User: The target is a vertebrate alpha-amylase, a starch-digesting enzyme, and this sequence may cover just one domain of it.

Target: MVSLFQTGDNGSNQVAFGRGNRGFIIINNDDWALSSTLQTGLPAGTYCDVISGDKVNGNCTGLKVNVGSDGKAHFCISNSAEDPFIAIHADSKL

Starting nanobody: DVQLQASGGGSVQAGGSLRLSCVASQNTKRILASGWYRQVPGSQRERVALIMDPITLYAGSVEGRFTISRDNAKNSIYLQMNNLKPEDSAVYYCRAIIHSTYWGQGTQVTVSS

A model of the two together, with the target as the first chain:
Amino acid sequence: MVSLFQTGDNGSNQVAFGRGNRGFIIINNDDWALSSTLQTGLPAGTYCDVISGDKVNGNCTGLKVNVGSDGKAHFCISNSAEDPFIAIHADSKL
Amino acid sequence: DVQLQASGGGSVQAGGSLRLSCVASQNTKRILASGWYRQVPGSQRERVALIMDPITLYAGSVEGRFTISRDNAKNSIYLQMNNLKPEDSAVYYCRAIIHSTYWGQGTQVTVSS
């Protein structure tokens, strides 16, 4: 497991983790919005967020996350979201 | 797909303890994150605890009283609930996040004063 990102005065409230080249999860448990570009460790491509939806028939029913050729993706997560997570997985890549 | 079976709920007096268990049908080592949520009828489901080894997160109302853990040898996720209060009464659901999100069927916790 690779811990990629922590922010805030208490260090753990906006947190992201990679699971090698298999998955990446990011959580906004803070009282301000998360907007950051992070190294995901995943191959380039478009991934379906498995929190907001699923991959169905080659499309995402929820949010899409674009991972660039450098392995980075940009994440925006509101601090007021009911489920303030984004999670992507190799098996939910378009 | 992954199936989650939640158990360990029941009735207990205030100040008591319960341990909830959630058994996954597949290897828990592949889980990105697991958690316990609770719901009172007529309200939205509330996140109680989340585990993403090595990080755990808790709702403020349960911090210091509840402990989430995972035993990969038993494909299980646990919630130890101590010093229970009537406001902890709810249906508790376990959750696993892998290539999709999966929910258990729920287990009822009732705390009487």

What does the site look like?

Reply: Its strands carry the hydrophobic Phe17, Ile25, Ile27 and Phe85, along with Arg19 and His89. Neighboring loops add Val50, Ile51 and the acidic Asp54, Asp83 and Asp91. Numbering runs sequentially along each chain, without an antibody scheme. All structures and binding effects here are computed, and none is measured.

User: The first round makes D53K in CDR2, with R95V and I97L in CDR3. What happens?

Reply: The variant is predicted to bind far more weakly, so the starting nanobody remains the working design. There, Arg95 forms a salt bridge with target Asp83, Ile97 rests against target Ile51 and Phe85, and Asp53 grazes target Arg19. The variant has no reliable pose. Losing the bridge and placing lysine near an arginine could both hurt, but their effects cannot be separated.

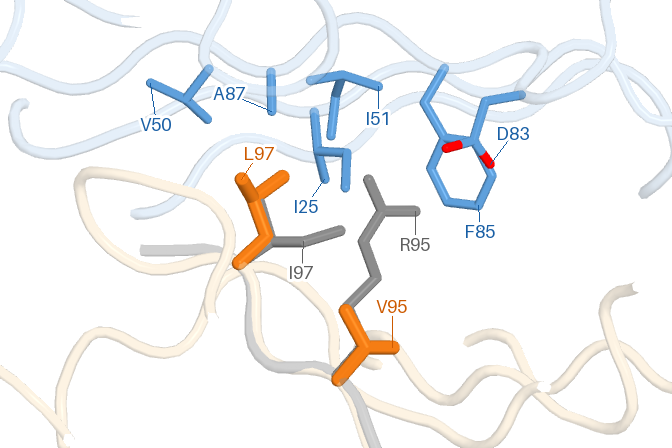
I97L and R95V, overlaid on the earlier pose near target Ile51, Asp83 and Phe85, with old side chains gray, new ones orange and target residues blue. Throughout, dashed lines are the polar contacts of just the one model drawn; only those that persist from model to model count as bonds in the text.

User: What about L50F in CDR2, with I97V and S100G in CDR3?

Reply: Predicted affinity decreases, and the model cannot place this variant with confidence. In the working design, Leu50 and Ile97 both lean on target Phe85, while Ser100 hydrogen-bonds to target Asp54. Phenylalanine adds bulk, valine shortens the reach and glycine removes the hydroxyl, and any of these might contribute.

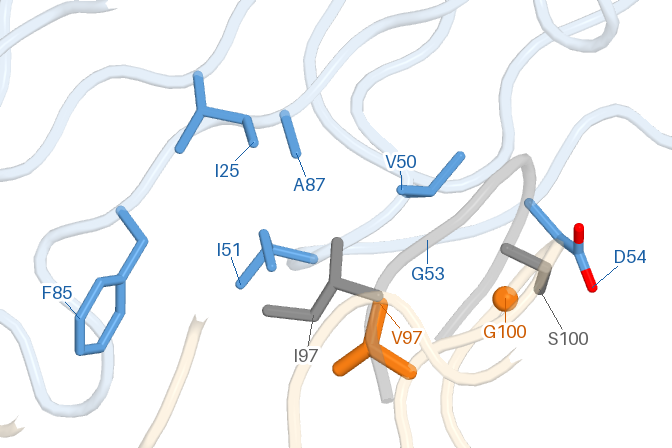
I97V and S100G beside target Ile51, Asp54 and Phe85.

User: And D53Y, I98T and S100F together?

Reply: This is a poorer predicted binder, with an uncertain pose. The original Asp53 only brushes target Arg19, and Ile98 does the same with target Val50 and His89. Phenylalanine cannot keep Ser100's hydrogen bond to target Asp54, which is one possible cause among the three changes.

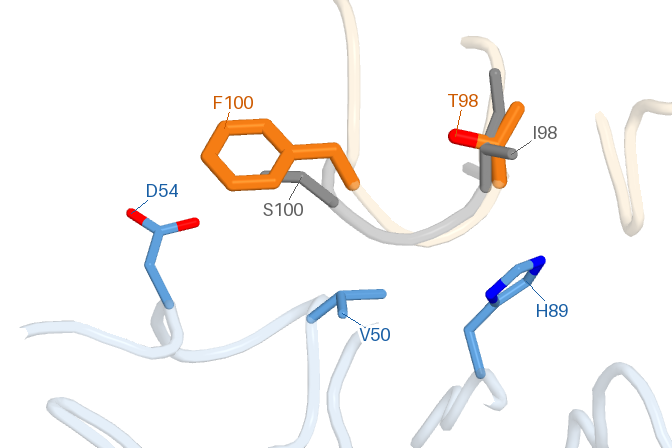
S100F and I98T near target Val50, Asp54 and His89.

User: What does H99T do by itself in CDR3?

Reply: It is predicted to weaken binding. The binder's His99 lies against target His89 and Asp91, and its backbone hydrogen-bonds to target Ser92. With threonine, no dependable pose emerges, perhaps because a short, branched side chain cannot cover the same surface as the ring.

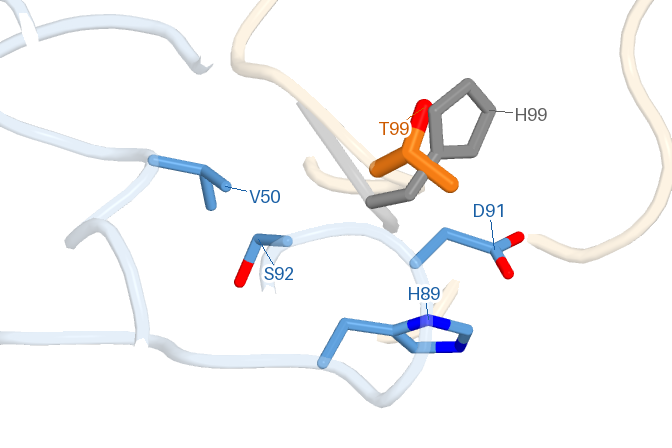
H99T with target His89, Asp91 and Ser92.

User: How does I31F in CDR1 fare with M52I and I55Y in CDR2?

Reply: The modelled interaction gets stronger, and all three substitutions enter the working design. Phe31 just skims target Arg19, as isoleucine did. Ile52 keeps methionine's contacts with target Phe17 and Ile25, but loses the one with Ile27 and a backbone hydrogen bond to Arg19. Tyr55 takes over the contact with target Phe17. In the framework, Tyr37 now meets target Asp83, while Arg47 loses its hydrogen bond to target Asn29.

A less flexible side chain at 52 and an aromatic ring at 55 may suit this hydrophobic patch, though no single substitution can take the credit.

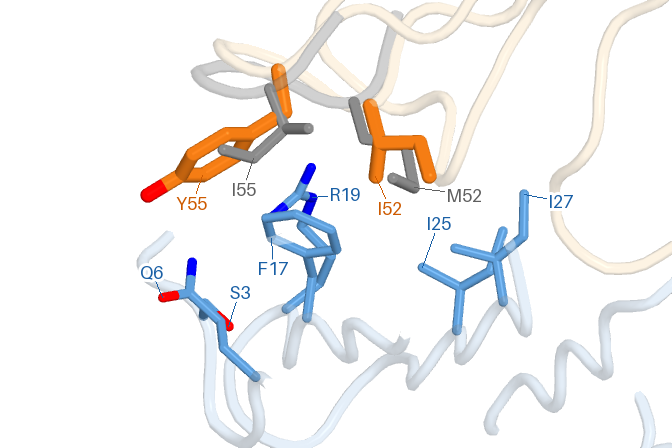
M52I and I55Y among target Phe17, Arg19, Ile25 and Ile27.

User: What is the effect of H99A on that design?

Reply: Predicted affinity decreases sharply, and the pose becomes unreliable. Alanine has only a methyl group where histidine's ring met target His89 and Asp91. Together with the threonine result, this suggests that the ring helps seat CDR3.

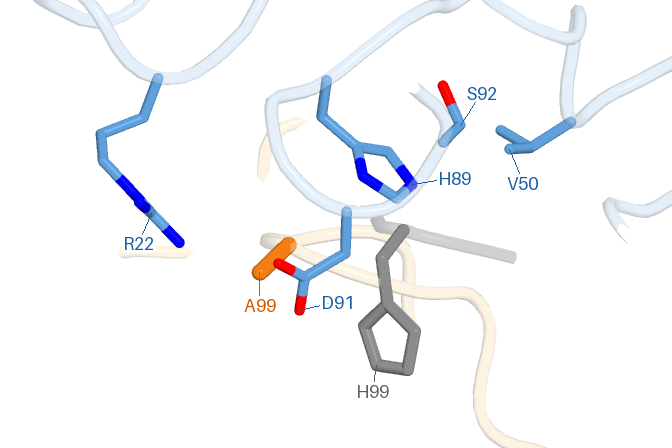
H99A near target His89, Asp91 and Ser92.

User: And I98D, next door?

Reply: That variant is predicted to bind more weakly. Like isoleucine, Asp98 makes only glancing contact with target Val50 and His89. Binder Leu32 and Leu50 pick up contacts with target Ile25 and Phe85, respectively, but His99 loses its backbone hydrogen bond to target Ser92. A negative charge with no partner may unsettle the loop.

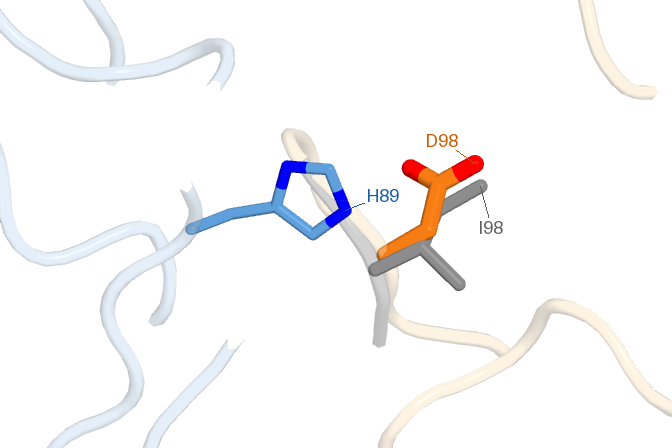
I98D beside target His89.

User: What happens with L32A in CDR1?

Reply: The modelled interaction gets much weaker, and no trustworthy pose is found. Binder Leu32 nestles against target Arg19, Gly23 and His89. Alanine is probably too short to span them and would leave a gap.

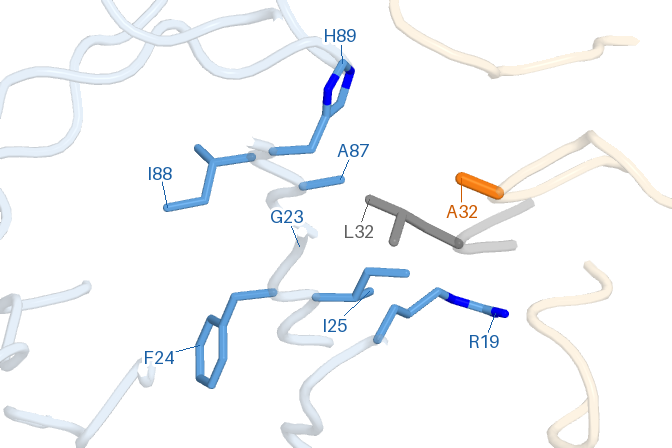
L32A facing target Arg19, Gly23 and His89.

User: Suppose L32P is combined with Y55R and R95S.

Reply: The combination is predicted to weaken binding greatly, and its placement is uncertain. It disturbs three areas at once: Leu32's seat by target Arg19, Gly23 and His89, Tyr55's contact with target Phe17, and Arg95's salt bridge to target Asp83. Proline also constrains the backbone. The loss cannot be assigned to any one of these.

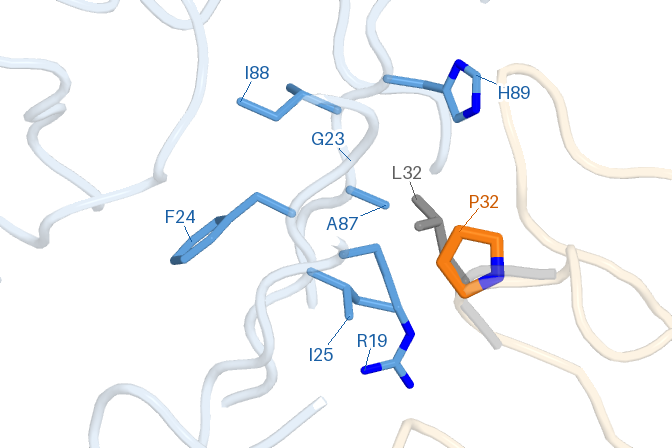
L32P, superimposed on the earlier pose, near target Arg19, Gly23 and His89.

User: What about L32D alone?

Reply: It makes a much poorer predicted binder, again without a credible pose. Target Arg19 might seem a natural partner for aspartate, but leucine uses that area for nonpolar packing. Burying a short, charged side chain there probably costs more than any attraction repays.

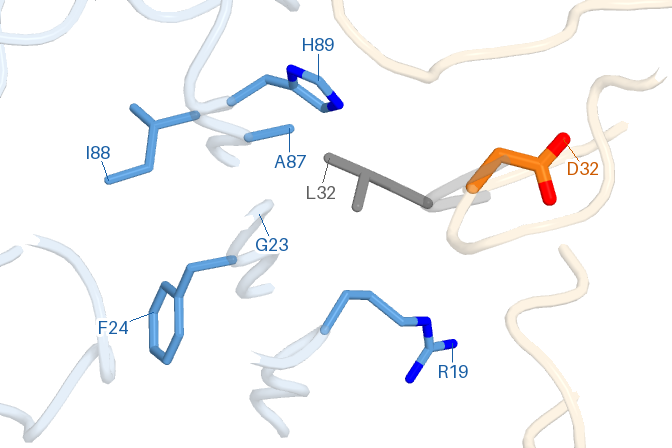
L32D, laid over the earlier pose, with target Arg19, Gly23 and His89.

User: How does I98Y do?

Reply: Predicted affinity increases, and Tyr98 joins the working design. Where isoleucine hardly reached target His89, tyrosine packs against it. Binder Arg47 and Leu50 also gain contacts with target Phe85, and Ile97 with target Ile25, while Tyr37 loses its packing against target Asp83. The broad ring plausibly fills space that both isoleucine and aspartate leave open.

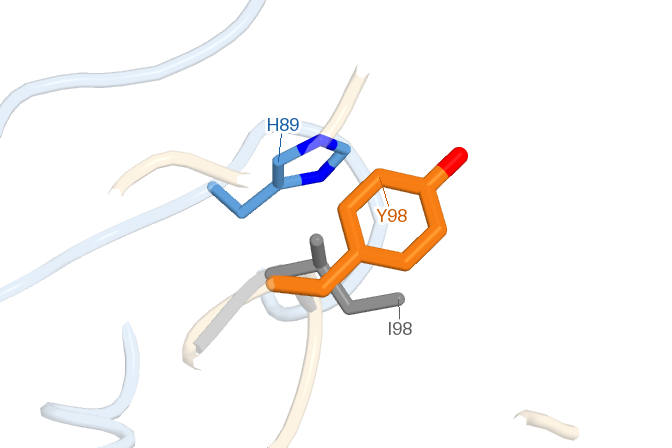
I98Y next to target His89.

User: And S100R?

Reply: The nanobody is predicted to bind more tightly, so Arg100 is carried forward too. Serine's hydrogen bond to target Asp54 becomes a salt bridge, although binder Ile97 loses its contact with target Ile25. Pairing opposite charges is the likely benefit. Glycine and phenylalanine, tried here only alongside other substitutions, offer neither kind of bond.

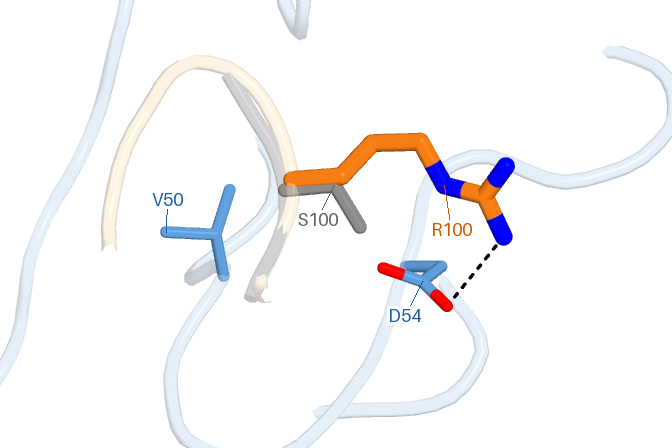
S100R with target Val50 and Asp54.

User: What does H99A do now that Tyr98 and Arg100 flank it?

Reply: Predicted affinity decreases, though this time a pose holds. Ala99 still touches target His89, but the Asp91 contact and the backbone hydrogen bond to Ser92 are gone. A new hydrogen bond from binder Tyr55 to the backbone of target Ser12 does not make up the difference. The new neighbors may cushion the loss, but histidine stays.

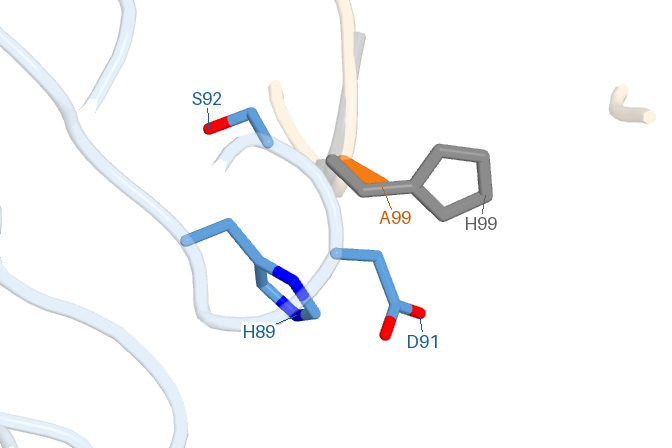
H99A beside target His89, Asp91 and Ser92.

User: What follows from L32Y and A33V in CDR1, plus Y55R?

Reply: The modelled interaction gets far weaker. Tyr32 retains target Arg19, Gly23 and His89 but misses Met1, which leucine reaches in the working design. Val33, like alanine, scarcely meets target Ile25. Tyr55 now covers target Val15, Phe17 and Ile27, whereas arginine keeps only Val15.

The binder also loses Ile52's contact with target Ile25, Tyr98's with target His89, and His99's hydrogen bond to target Ser92. Crowding at 32 and a charge on the hydrophobic patch are both plausible causes, and neither is isolated.

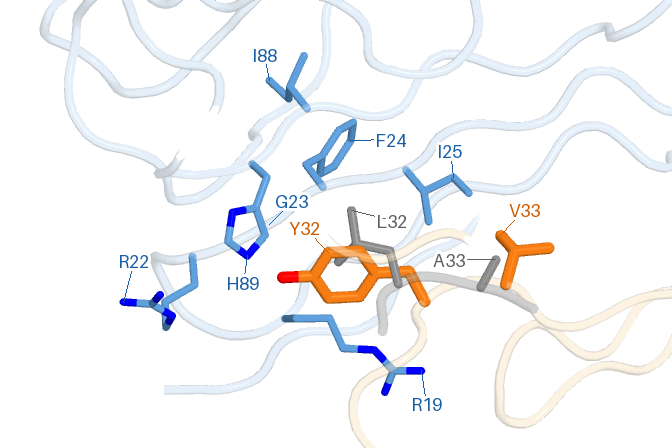
L32Y and A33V near target Arg19, Gly23, Ile25 and His89.

User: What about T101S in CDR3?

Reply: It is predicted to weaken binding by a large margin. Serine keeps threonine's hydrogen bond to the backbone of target Val50, and its own backbone adds one to target Asp54. Elsewhere, contacts shuffle: binder Leu32 trades target Gly23 for Ile25, Ile52 gains target Phe85, and Asp53 gains a backbone hydrogen bond to target Arg19. Tyr37 loses a hydrogen bond to target Asp83, and Leu57 leaves target Asn29.

These contacts do not readily explain so large a drop. Threonine's methyl group may help hold the loop's shape.

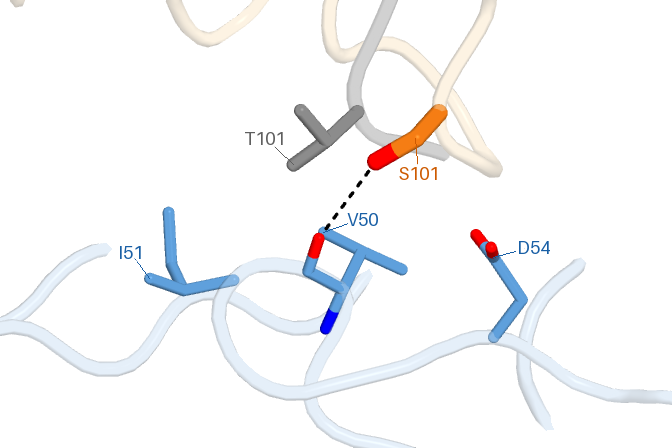
T101S with target Val50, Ile51 and Asp54.

User: And L32V?

Reply: Predicted affinity decreases steeply. Leucine sits snugly against target Met1, Arg19, Gly23 and His89, while valine only brushes Arg19, Ala87 and His89. Binder Tyr98 and His99 both lose target His89, and Ile52 loses target Phe17. Asp53 gains a backbone hydrogen bond to target Arg19 and Ile97 reaches target Val50, apparently without compensating. Since valine is also hydrophobic, leucine's length and shape seem to matter.

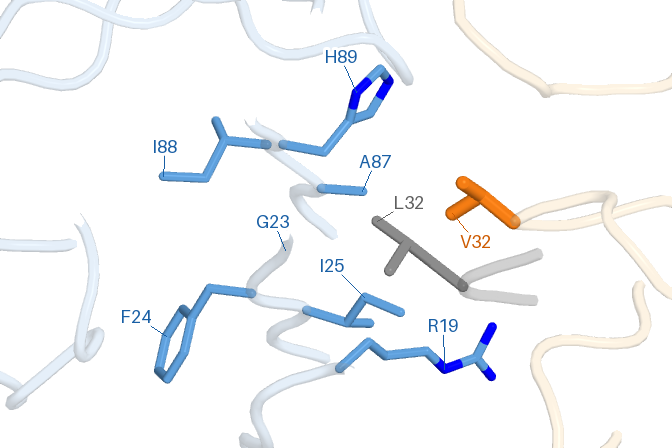
L32V among target Arg19, Gly23, Ala87 and His89.

User: Which design comes out best overall?

Reply: The one carrying I31F, M52I, I55Y, I98Y and S100R. It is predicted to bind far more tightly than the starting nanobody, and its interface is modelled with confidence.

Final nanobody: DVQLQASGGGSVQAGGSLRLSCVASQNTKRFLASGWYRQVPGSQRERVALIIDPYTLYAGSVEGRFTISRDNAKNSIYLQMNNLKPEDSAVYYCRAIYHRTYWGQGTQVTVSS

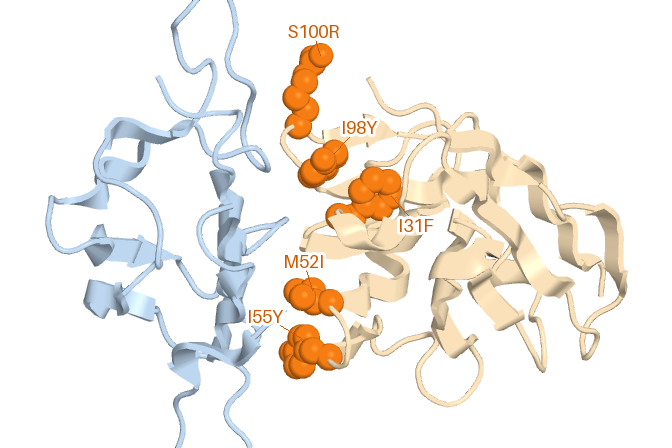
The whole final complex, with the target pale blue, the binder pale orange and the side chains that differ from the start as orange spheres.

User: So what does this target want from a binder?

Reply: The predictions favor hydrophobic coverage of the strands, with charge pairing at the loops. In CDR1, they favor leucine at 32, against target Arg19, Gly23 and His89. In CDR2, Ile52 and Tyr55, introduced together with Phe31, cover the patch around target Phe17 and Ile27. Binder Leu50 and Ile97 meet target Phe85, though neither is tested alone.

In CDR3, they favor rings at 98 and 99, tyrosine and histidine, around target His89. They also favor arginine at 100 opposite target Asp54, and threonine at 101 beside the backbone of target Val50. Binder Arg47, Arg95 and Tyr37 engage target Asp83, although their separate contributions are unknown.

The changes to avoid, on these predictions, are a shorter or charged side chain at 32, a small one at 99, aspartate at 98 and serine at 101. Proline or tyrosine at 32, arginine at 55 and removal of Arg95 also look unfavorable, but that evidence comes only from combined substitutions.